The target was a DUF1292 domain-containing protein from Paenibacillaceae. Its binding site combined an exposed strand edge with a helical surface bearing both acidic and aromatic side chains.

Target sequence: MSSEDRAGTPERQSELRSRYGRQLALVSEDGSEEMYAIAAEYRLDGQVYAALQTSAMKKQDELAFFRVVPKEDGDFELDAVTDEDEWEAVAEAYDELLFSEEERS

The binder was a 122-residue nanobody with this starting sequence: ELQLVESGGGLVQAGGSLTVSCAASGFTRDIIIEGWSRQAPGKERELVAGIYRSGRIRYADTVKGRFTISRDNAKNTLYLQMNSLKPEDTAMYYCARAERHHDRGAIGKWYWGQGTQVTVSG

Backbone model:
Amino acid sequence: MSSEDRAGTPERQSELRSRYGRQLALVSEDGSEEMYAIAAEYRLDGQVYAALQTSAMKKQDELAFFRVVPKEDGDFELDAVTDEDEWEAVAEAYDELLFSEEERS
Amino acid sequence: ELQLVESGGGLVQAGGSLTVSCAASGFTRDIIIEGWSRQAPGKERELVAGIYRSGRIRYADTVKGRFTISRDNAKNTLYLQMNSLKPEDTAMYYCARAERHHDRGAIGKWYWGQGTQVTVSG
Repeated sequence: MSSEDRAGTPERQSELRSRYGRQLALVSEDGSEEMYAIAAEYRLDGQVYAALQTSAMKKQDELAFFRVVPKEDGDFELDAVTDEDEWEAVAEAYDELLFSEEERS
Repeated sequence: ELQLVESGGGLVQAGGSLTVSCAASGFTRDIIIEGWSRQAPGKERELVAGIYRSGRIRYADTVKGRFTISRDNAKNTLYLQMNSLKPEDTAMYYCARAERHHDRGAIGKWYWGQGTQVTVSG
């Protein structure tokens, strides 16, 4: 796999999928637990991101983007991407991955 | 509320050309991603071309060199110029736009048009 492309090219990752499978639980603001499917996981400029969606979000054509931050115990912390410029770059990278045929299989 | 309306589809002979358009109404400035996808009968929807706010453009391998995506910002209109059309290009063509939810900062939403049919005979 060539990595000679310059900064800004997303690279598929599987760290969350390897740890949690196809979906993971997050606690909502109201304290309820919700299941999020992992729509994509990728590295962009050294940072790993995940695109997550609940079934309700999928019906609404919505995705949420998170930074994937490793913890010392081998688990992960997911930080919502709320900065506008970061969000734009992360969303563009997500769309770019959709042109890859591997994700469709 | 955002509305996307495709137009310009039709019947064309193999080897011909066609341009489809997507007019957007409801906002003009916060487009992050715009693109085209298509779905042939009995097949899954596939991405065809994308244009990003950064200025980057992507094409599916099956259309590279034949299709050109472009945007007219003054008219808020996205175009797909299709040349050297083949019967396998027959599909419903959908435009899409993605934007960030202002109130739910990490969440984005993808909007789709109703599609325009392109049929390539021969």

Residues are numbered sequentially along each chain, not by an antibody scheme. At the outset, the binder's CDR3 loop paired its backbone with target Asp61, Leu63 and Phe65. CDR1 lay against target Trp87 and Glu88, CDR2 faced the acidic stretch from target Glu88 to Glu96, and framework Leu47 covered target Leu98 and Phe99.

All structures and changes in binding were computed, not measured. Each trial edited the best binder so far, called the parent sequence, and only improvements were carried forward.

In trial 1, with Tyr52→Phe/Arg104→Ser/Ile107→Val, the modeled complex seemed far more loosely bound. The edits removed the hydroxyl available to hydrogen-bond with target Asp95, eliminated the charge paired with target Glu62, and shortened a side chain resting on target Met57, Glu62 and Ala64. The variant could not be placed reliably on the target, so the costliest change remained unknown.

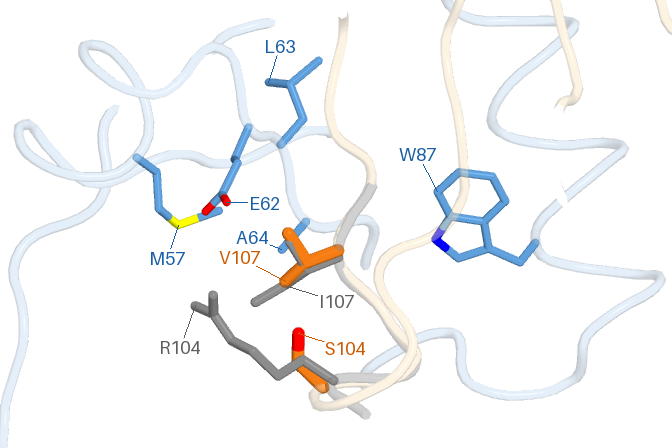
Ile107→Val and Arg104→Ser are shown with old side chains in gray, new ones in orange, and target residues, including Met57, Glu62 and Ala64, in blue. The close-ups each come from a single predicted structure, whose polar contacts are dashed; the text counts only contacts that most of the models share.

In trial 2, judged against the parent sequence, Ile32→Val/Arg58→Tyr/Gly108→Leu conferred diminished predicted binding. Binder Leu108 added packing against target Leu63, Phe65, Trp87 and Ala91. However, binder Val32 no longer reached target Glu88, and position 58 lost its salt bridge to target Glu96 and its contact with Phe99. These losses may have outweighed the new packing.

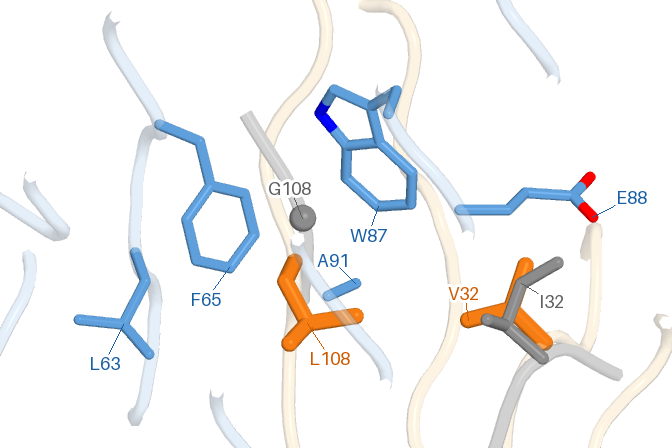
Gly108→Leu and Ile32→Val are shown with target Leu63, Phe65, Trp87 and Glu88.

In trial 3, Ile32→Phe/Arg53→Thr was predicted to lose heavily to the parent sequence on binding. Binder Ile32 had rested on target Trp87 and Glu88, and binder Arg53 had formed a salt bridge with that glutamate, which threonine cannot do. No dependable arrangement of the complex emerged, leaving the new contacts unknown.

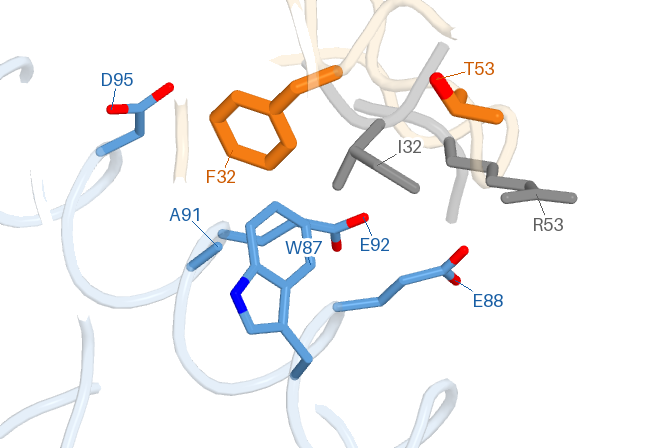
Ile32→Phe and Arg53→Thr appear with target Trp87, Glu88 and Glu92.

In trial 4, Asp30→Lys/Ala106→Ser was predicted to enhance affinity over the parent sequence. Binder Asp30 had made no lasting contact, whereas lysine formed salt bridges with target Glu84 and Glu88. Binder Ser106 kept alanine's contacts with target Phe65, Ala80 and Trp87. Reversing a charge beside an acidic patch was the more evident explanation, although it was not tested alone. Both edits were carried forward.

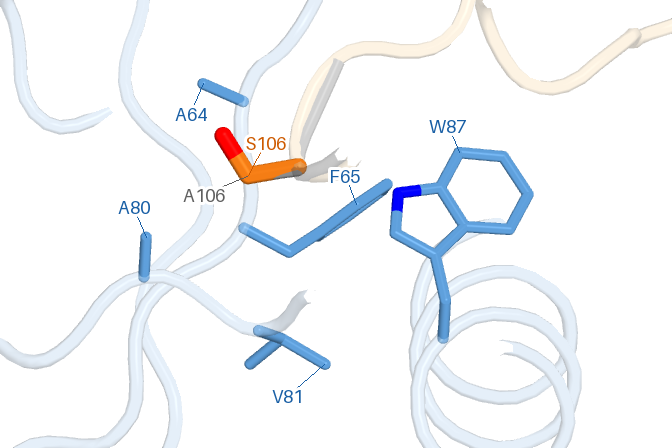
Ala106→Ser is shown with target Phe65, Ala80 and Trp87.

In trial 5, the modeled complex suggested that Ala98→Lys/Gly108→Ala/Trp110→Thr tightened binding. Binder Lys98 gained a salt bridge to target Asp95, and the methyl group of binder Ala108 met target Phe65 and Trp87. Binder Thr110 gave up tryptophan's packing against target Leu63, Phe65 and Tyr94 but kept the backbone hydrogen bond to Asp61. The large ring was apparently dispensable in this combination, and all three edits joined the parent sequence.

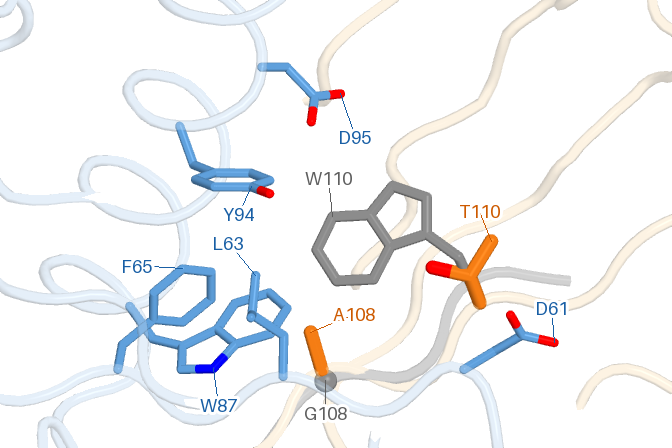
Gly108→Ala and Trp110→Thr appear with target Asp61, Phe65, Trp87 and Tyr94.

In trial 6, with Gly105→Lys/Ala108→Gly, the modeled complex seemed much more loosely bound. Binder residue 105 kept its backbone hydrogen bond to target Trp87, but residue 108 lost its packing and its backbone pairing with target Leu63, and the binder shifted. Glycine had supported that pairing in the starting design, so the disruption probably depended on the surrounding sequence too.

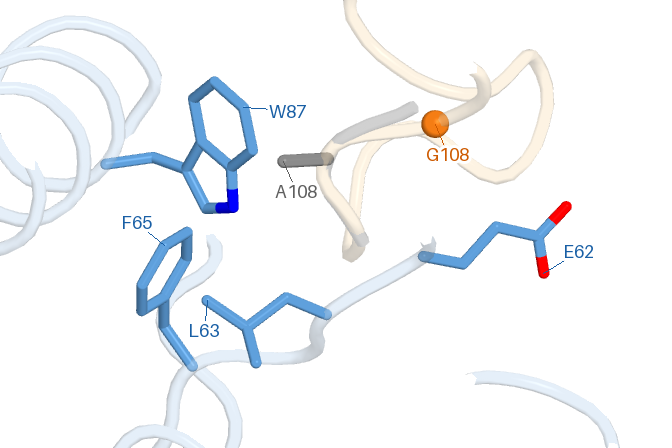
Ala108→Gly is shown with target Leu63, Phe65 and Trp87.

In trial 7, judged against the parent sequence, Ile32→Tyr/Gly105→Pro conferred improved predicted binding. Binder Ile32 had by then lost steady contact, whereas tyrosine lay against target Trp87 and Glu88 and hydrogen-bonded to Glu84. Binder Pro105 added contact with target Thr82 and preserved the backbone bond to Trp87. Because proline restricts the backbone, it may also have steadied CDR3. Both edits were retained.

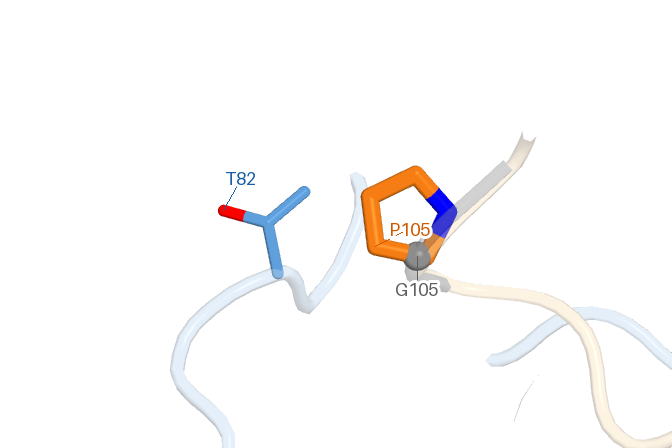
Gly105→Pro is shown beside target Thr82.

In trial 8, Ser106→Ala/Ala108→Phe was expected to lose on binding by a wide margin. Binder Phe108 extended its packing from target Trp87 to Leu63 and Phe65, but binder residue 106 lost its backbone bond to target Trp87. Binder Lys30 and Tyr32 also let go of target Glu84. Accommodating the ring may have disturbed contacts elsewhere.

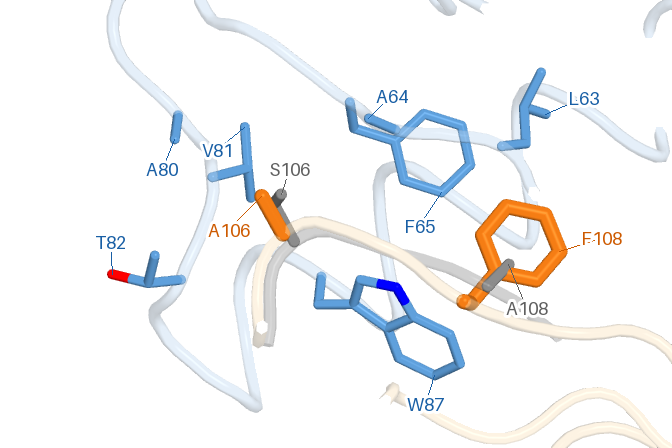
Ser106→Ala and Ala108→Phe appear with target Leu63, Phe65, Ala80 and Trp87.

In trial 9, Pro105→Tyr/Thr110→His was predicted to reduce affinity sharply. Binder Tyr105 touched target Phe66 instead of Thr82 and Trp87, while binder His110 maintained the backbone bond to target Asp61. The links from binder Lys30 to target Glu84 and from the Tyr52 hydroxyl to target Asp95 also disappeared, suggesting that the disturbance spread beyond CDR3.

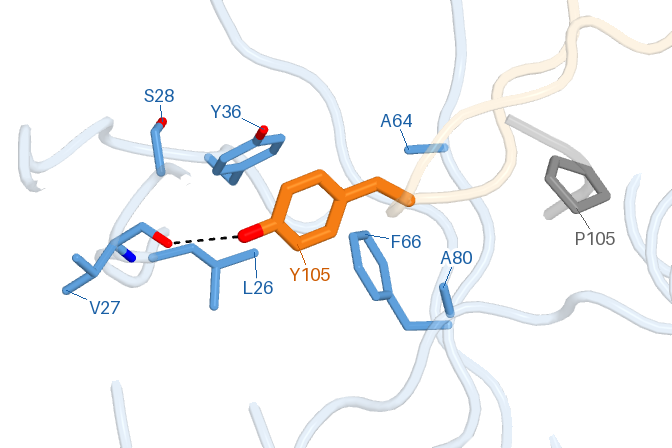
Pro105→Tyr is shown with target Ala64, Phe66 and Ala80, the old binder superimposed on the new pose.

In trial 10, the modeled complex suggested that Lys98→Leu/Glu99→Asp loosened binding. Binder Lys98, now only grazing target Tyr94 and Asp95, gave way to a leucine against target Trp87, while binder residue 99 remained marginal. Binder Tyr52 lost its hydrogen bond to target Glu96. Removing a positive charge near the acidic helix may have mattered, but the contacts offered no firm explanation.

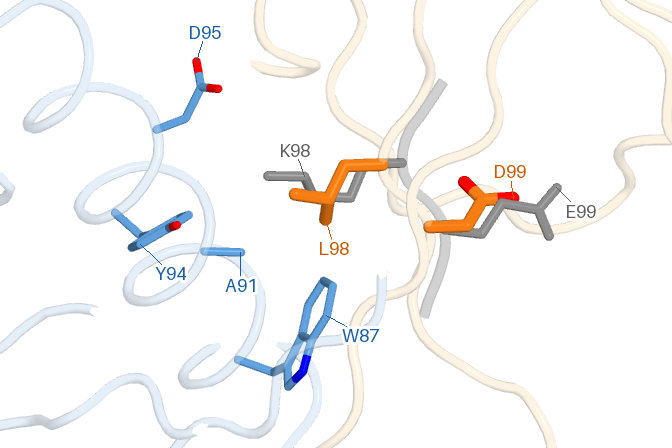
Lys98→Leu and Glu99→Asp appear with target Trp87, Tyr94 and Asp95.

In trial 11, with Tyr32→Ile/Ala108→Tyr, the modeled complex seemed about as tightly bound as before. Binder Tyr108 spread across target Leu63, Phe65, Trp87, Ala91 and Tyr94 and hydrogen-bonded to Asp95, while binder Tyr52 lost its own bond to that aspartate. Binder Ile32 lay along the helix without tyrosine's bond to target Glu84. Gains and losses apparently balanced, and the parent sequence stood.

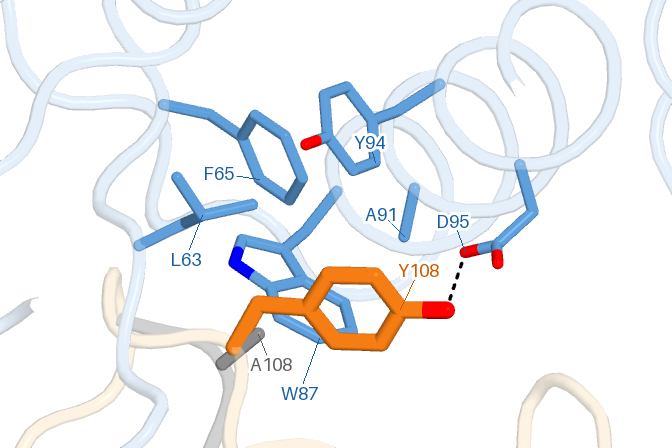
Ala108→Tyr is shown with target Phe65, Trp87, Tyr94 and Asp95.

In trial 12, judged against the parent sequence, Lys30→Asn/Tyr52→Asn conferred essentially no change in predicted binding. Binder Asn30 lacked the salt bridge to target Glu84, and binder Asn52 hydrogen-bonded to target Glu92 instead of Asp95 and Glu96. A renewed salt bridge between binder Lys98 and target Asp95 may have compensated. Neither edit was kept.

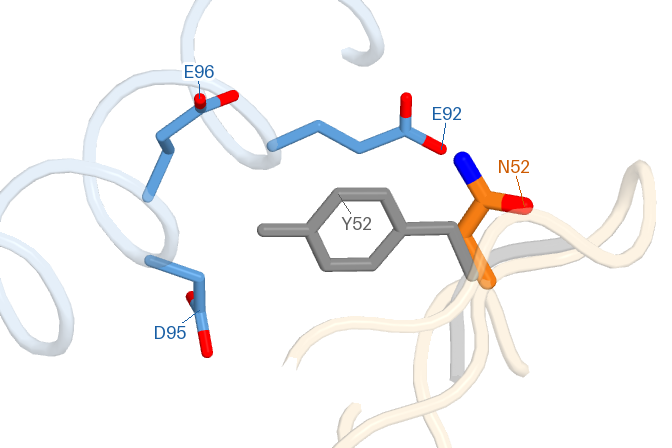
Tyr52→Asn is shown with target Glu92, Asp95 and Glu96.

In trial 13, Lys98→Gln/Ala108→His was predicted to fall far behind the parent sequence on binding. Binder Gln98 only brushed target Asp95, and binder His108 kept alanine's contacts while adding packing against target Leu63 and Phe65. The contacts did not explain so large a loss, although removing a charge and partly burying a polar imidazole were possible costs.

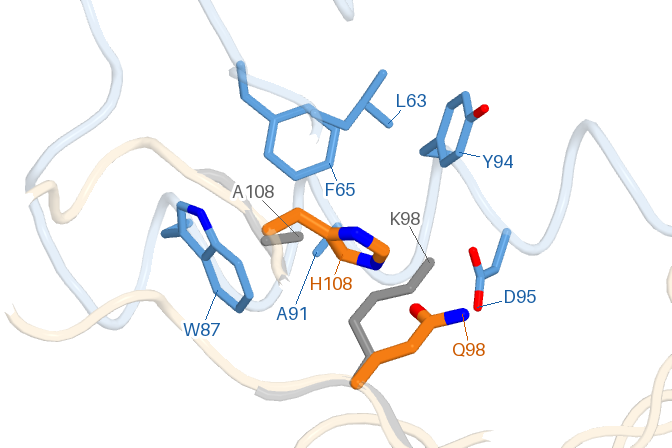
Ala108→His and Lys98→Gln appear with target Leu63, Phe65, Trp87 and Asp95.

In trial 14, Gly50→Asn/Arg104→Asn was predicted to roughly preserve affinity. Binder Asn50 gained a hydrogen bond to target Asp95 and closer contact with Phe99, while binder residue 104 surrendered only a glancing contact with target Glu62. Binder Lys30 and Tyr32 lost their bonds to target Glu84, perhaps cancelling the gain. The parent sequence was unchanged.

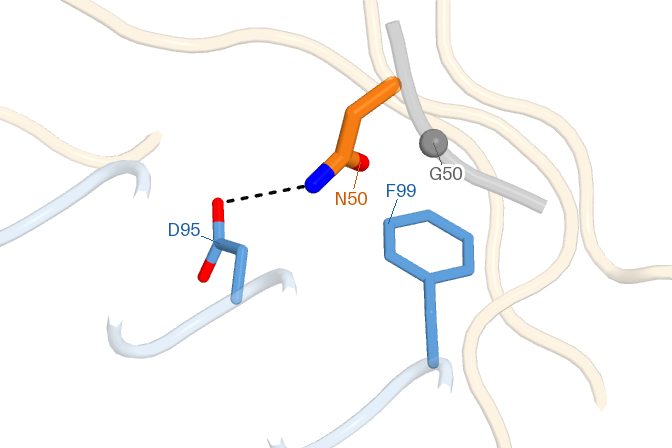
Gly50→Asn is shown with target Asp95 and Phe99.

In trial 15, the modeled complex suggested that Lys30→Gly/His101→Asn/His102→Glu loosened binding. Neither binder histidine had been much engaged. Target Glu84, however, lost its salt bridge to binder Lys30 and acquired a like-charged neighbor in binder Glu102, a probably repulsive arrangement. Binder Tyr32 also lost its hold on the helix.

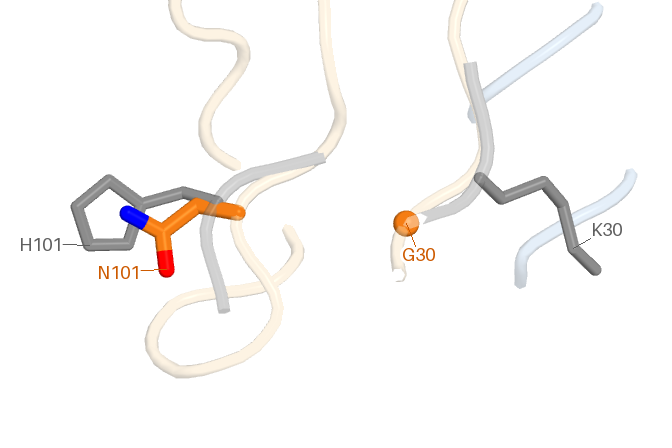
Lys30→Gly and His101→Asn are shown with the old binder superimposed on the new pose and no target residue near enough to draw.

In trial 16, with Ser106→Leu/Ala108→Leu, the modeled complex seemed about as tightly bound as that of the parent sequence. Both leucines kept the backbone hydrogen bonds, with binder Leu106 adding packing against target Ala64 and Phe66, and binder Leu108 against target Phe65. Binder Ile107 lost contact with target Met57. The extra bulk appeared tolerated without net benefit and was not carried forward.

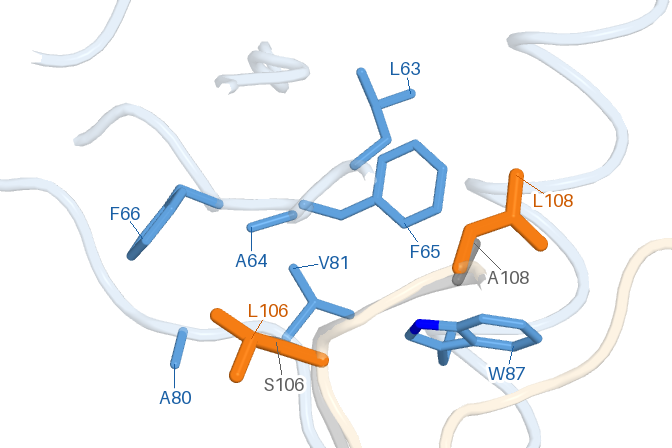
Ser106→Leu and Ala108→Leu appear with target Ala64, Phe65, Phe66 and Trp87.

In trial 17, Ile107→Trp/Lys109→Tyr/Thr110→His conferred greatly diminished predicted binding. Binder Trp107 reached no more target residues than isoleucine had, and binder Tyr109 lost the hydrogen bond to the backbone of target Gln60. Binder His110 still bonded to target Asp61, but no longer backbone to backbone. Three rings in this short segment may have strained its pairing with the target strand.

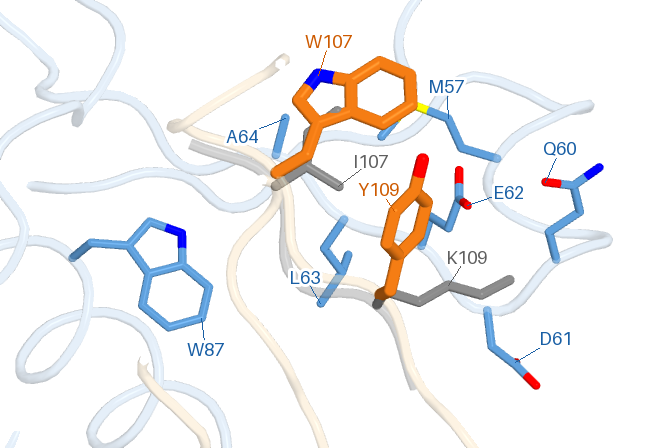
Ile107→Trp and Lys109→Tyr appear with target Met57, Gln60, Glu62 and Ala64.

In trial 18, Tyr32→Ile/Arg58→Glu was expected to lose to the parent sequence on binding. Binder Ile32 again packed along the helix without bonding to target Glu84. Binder Glu58 still touched target Phe99 but could not form arginine's salt bridge with target Glu96, and binder Tyr52 lost its hydrogen bonds. A negative charge probably suited this acidic surface poorly.

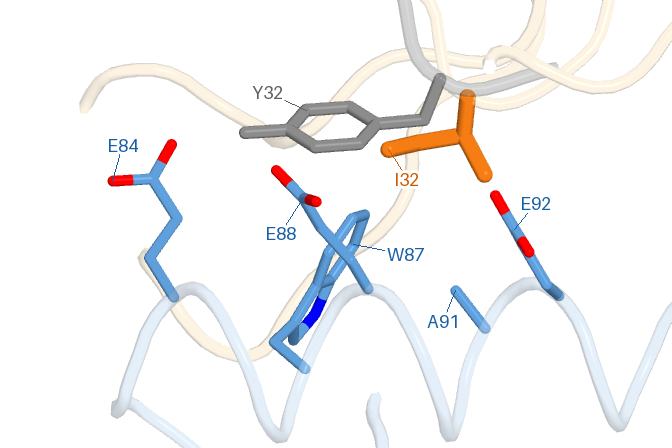
Tyr32→Ile is shown with target Glu84, Trp87, Glu88 and Ala91.

In trial 19, Gly50→Ala/Arg56→Ser was predicted to reduce affinity. Binder Ala50 made firmer contact with target Phe99, but short, neutral Ser56 could not replace arginine's salt bridges to target Glu92 and Glu96. The added methyl group apparently did not repay the lost charge pairing, and the parent sequence was kept.

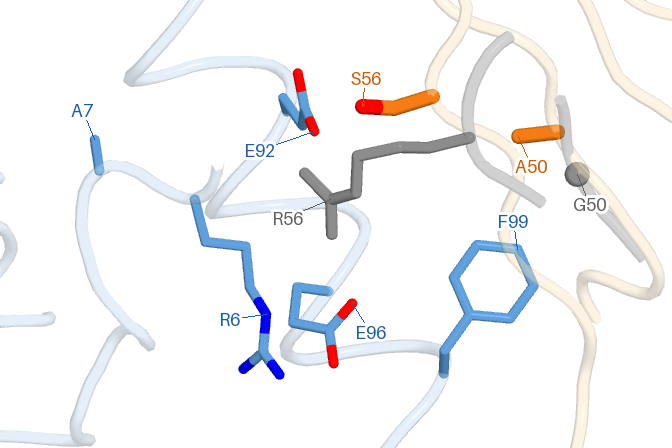
Arg56→Ser and Gly50→Ala appear with target Glu92, Glu96 and Phe99.

The best design was therefore the product of trial 7, carrying Asp30→Lys/Ile32→Tyr/Ala98→Lys/Gly105→Pro/Ala106→Ser/Gly108→Ala/Trp110→Thr. It was predicted to bind far better than the starting nanobody, and its interface was modeled with confidence.

Final sequence: ELQLVESGGGLVQAGGSLTVSCAASGFTRKIYIEGWSRQAPGKERELVAGIYRSGRIRYADTVKGRFTISRDNAKNTLYLQMNSLKPEDTAMYYCARKERHHDRPSIAKTYWGQGTQVTVSG

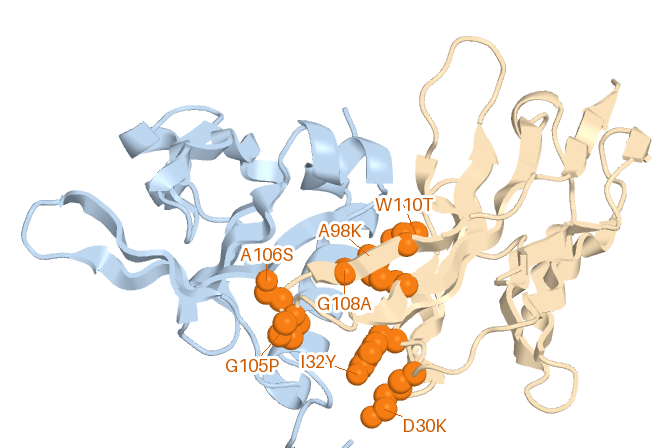
The whole final complex is shown with the target in pale blue, the binder in pale orange, and side chains that differ from the start as orange spheres.

Because no edit was tested alone, the preferences at individual positions remained inferences. The predictions favored a binder whose residues 106, 108 and 110 paired through their backbones with target Phe65, Leu63 and Asp61. Compact side chains sufficed there, supported by binder Pro105, Ile107 and Lys109. Binder position 108 accepted leucine or tyrosine in some combinations without net gain, whereas variants with phenylalanine, histidine or a return to glycine fared much worse.

Along the acidic helix, the predictions favored positive charges and hydrogen-bond donors: binder Arg53, Arg56 and Arg58 facing target Glu88, Glu92 and Glu96, and binder Lys98 near target Asp95. Binder Lys30, Tyr32 and Tyr52 suited this surface too, though each was replaceable in some combination. Binder Tyr32 and Arg100 covered target Trp87, and nonpolar binder Leu47 covered target Leu98 and Phe99. The predictions argued against removing the CDR2 arginines, placing acidic side chains beside the target's glutamates, and crowding the paired CDR3 segment with rings.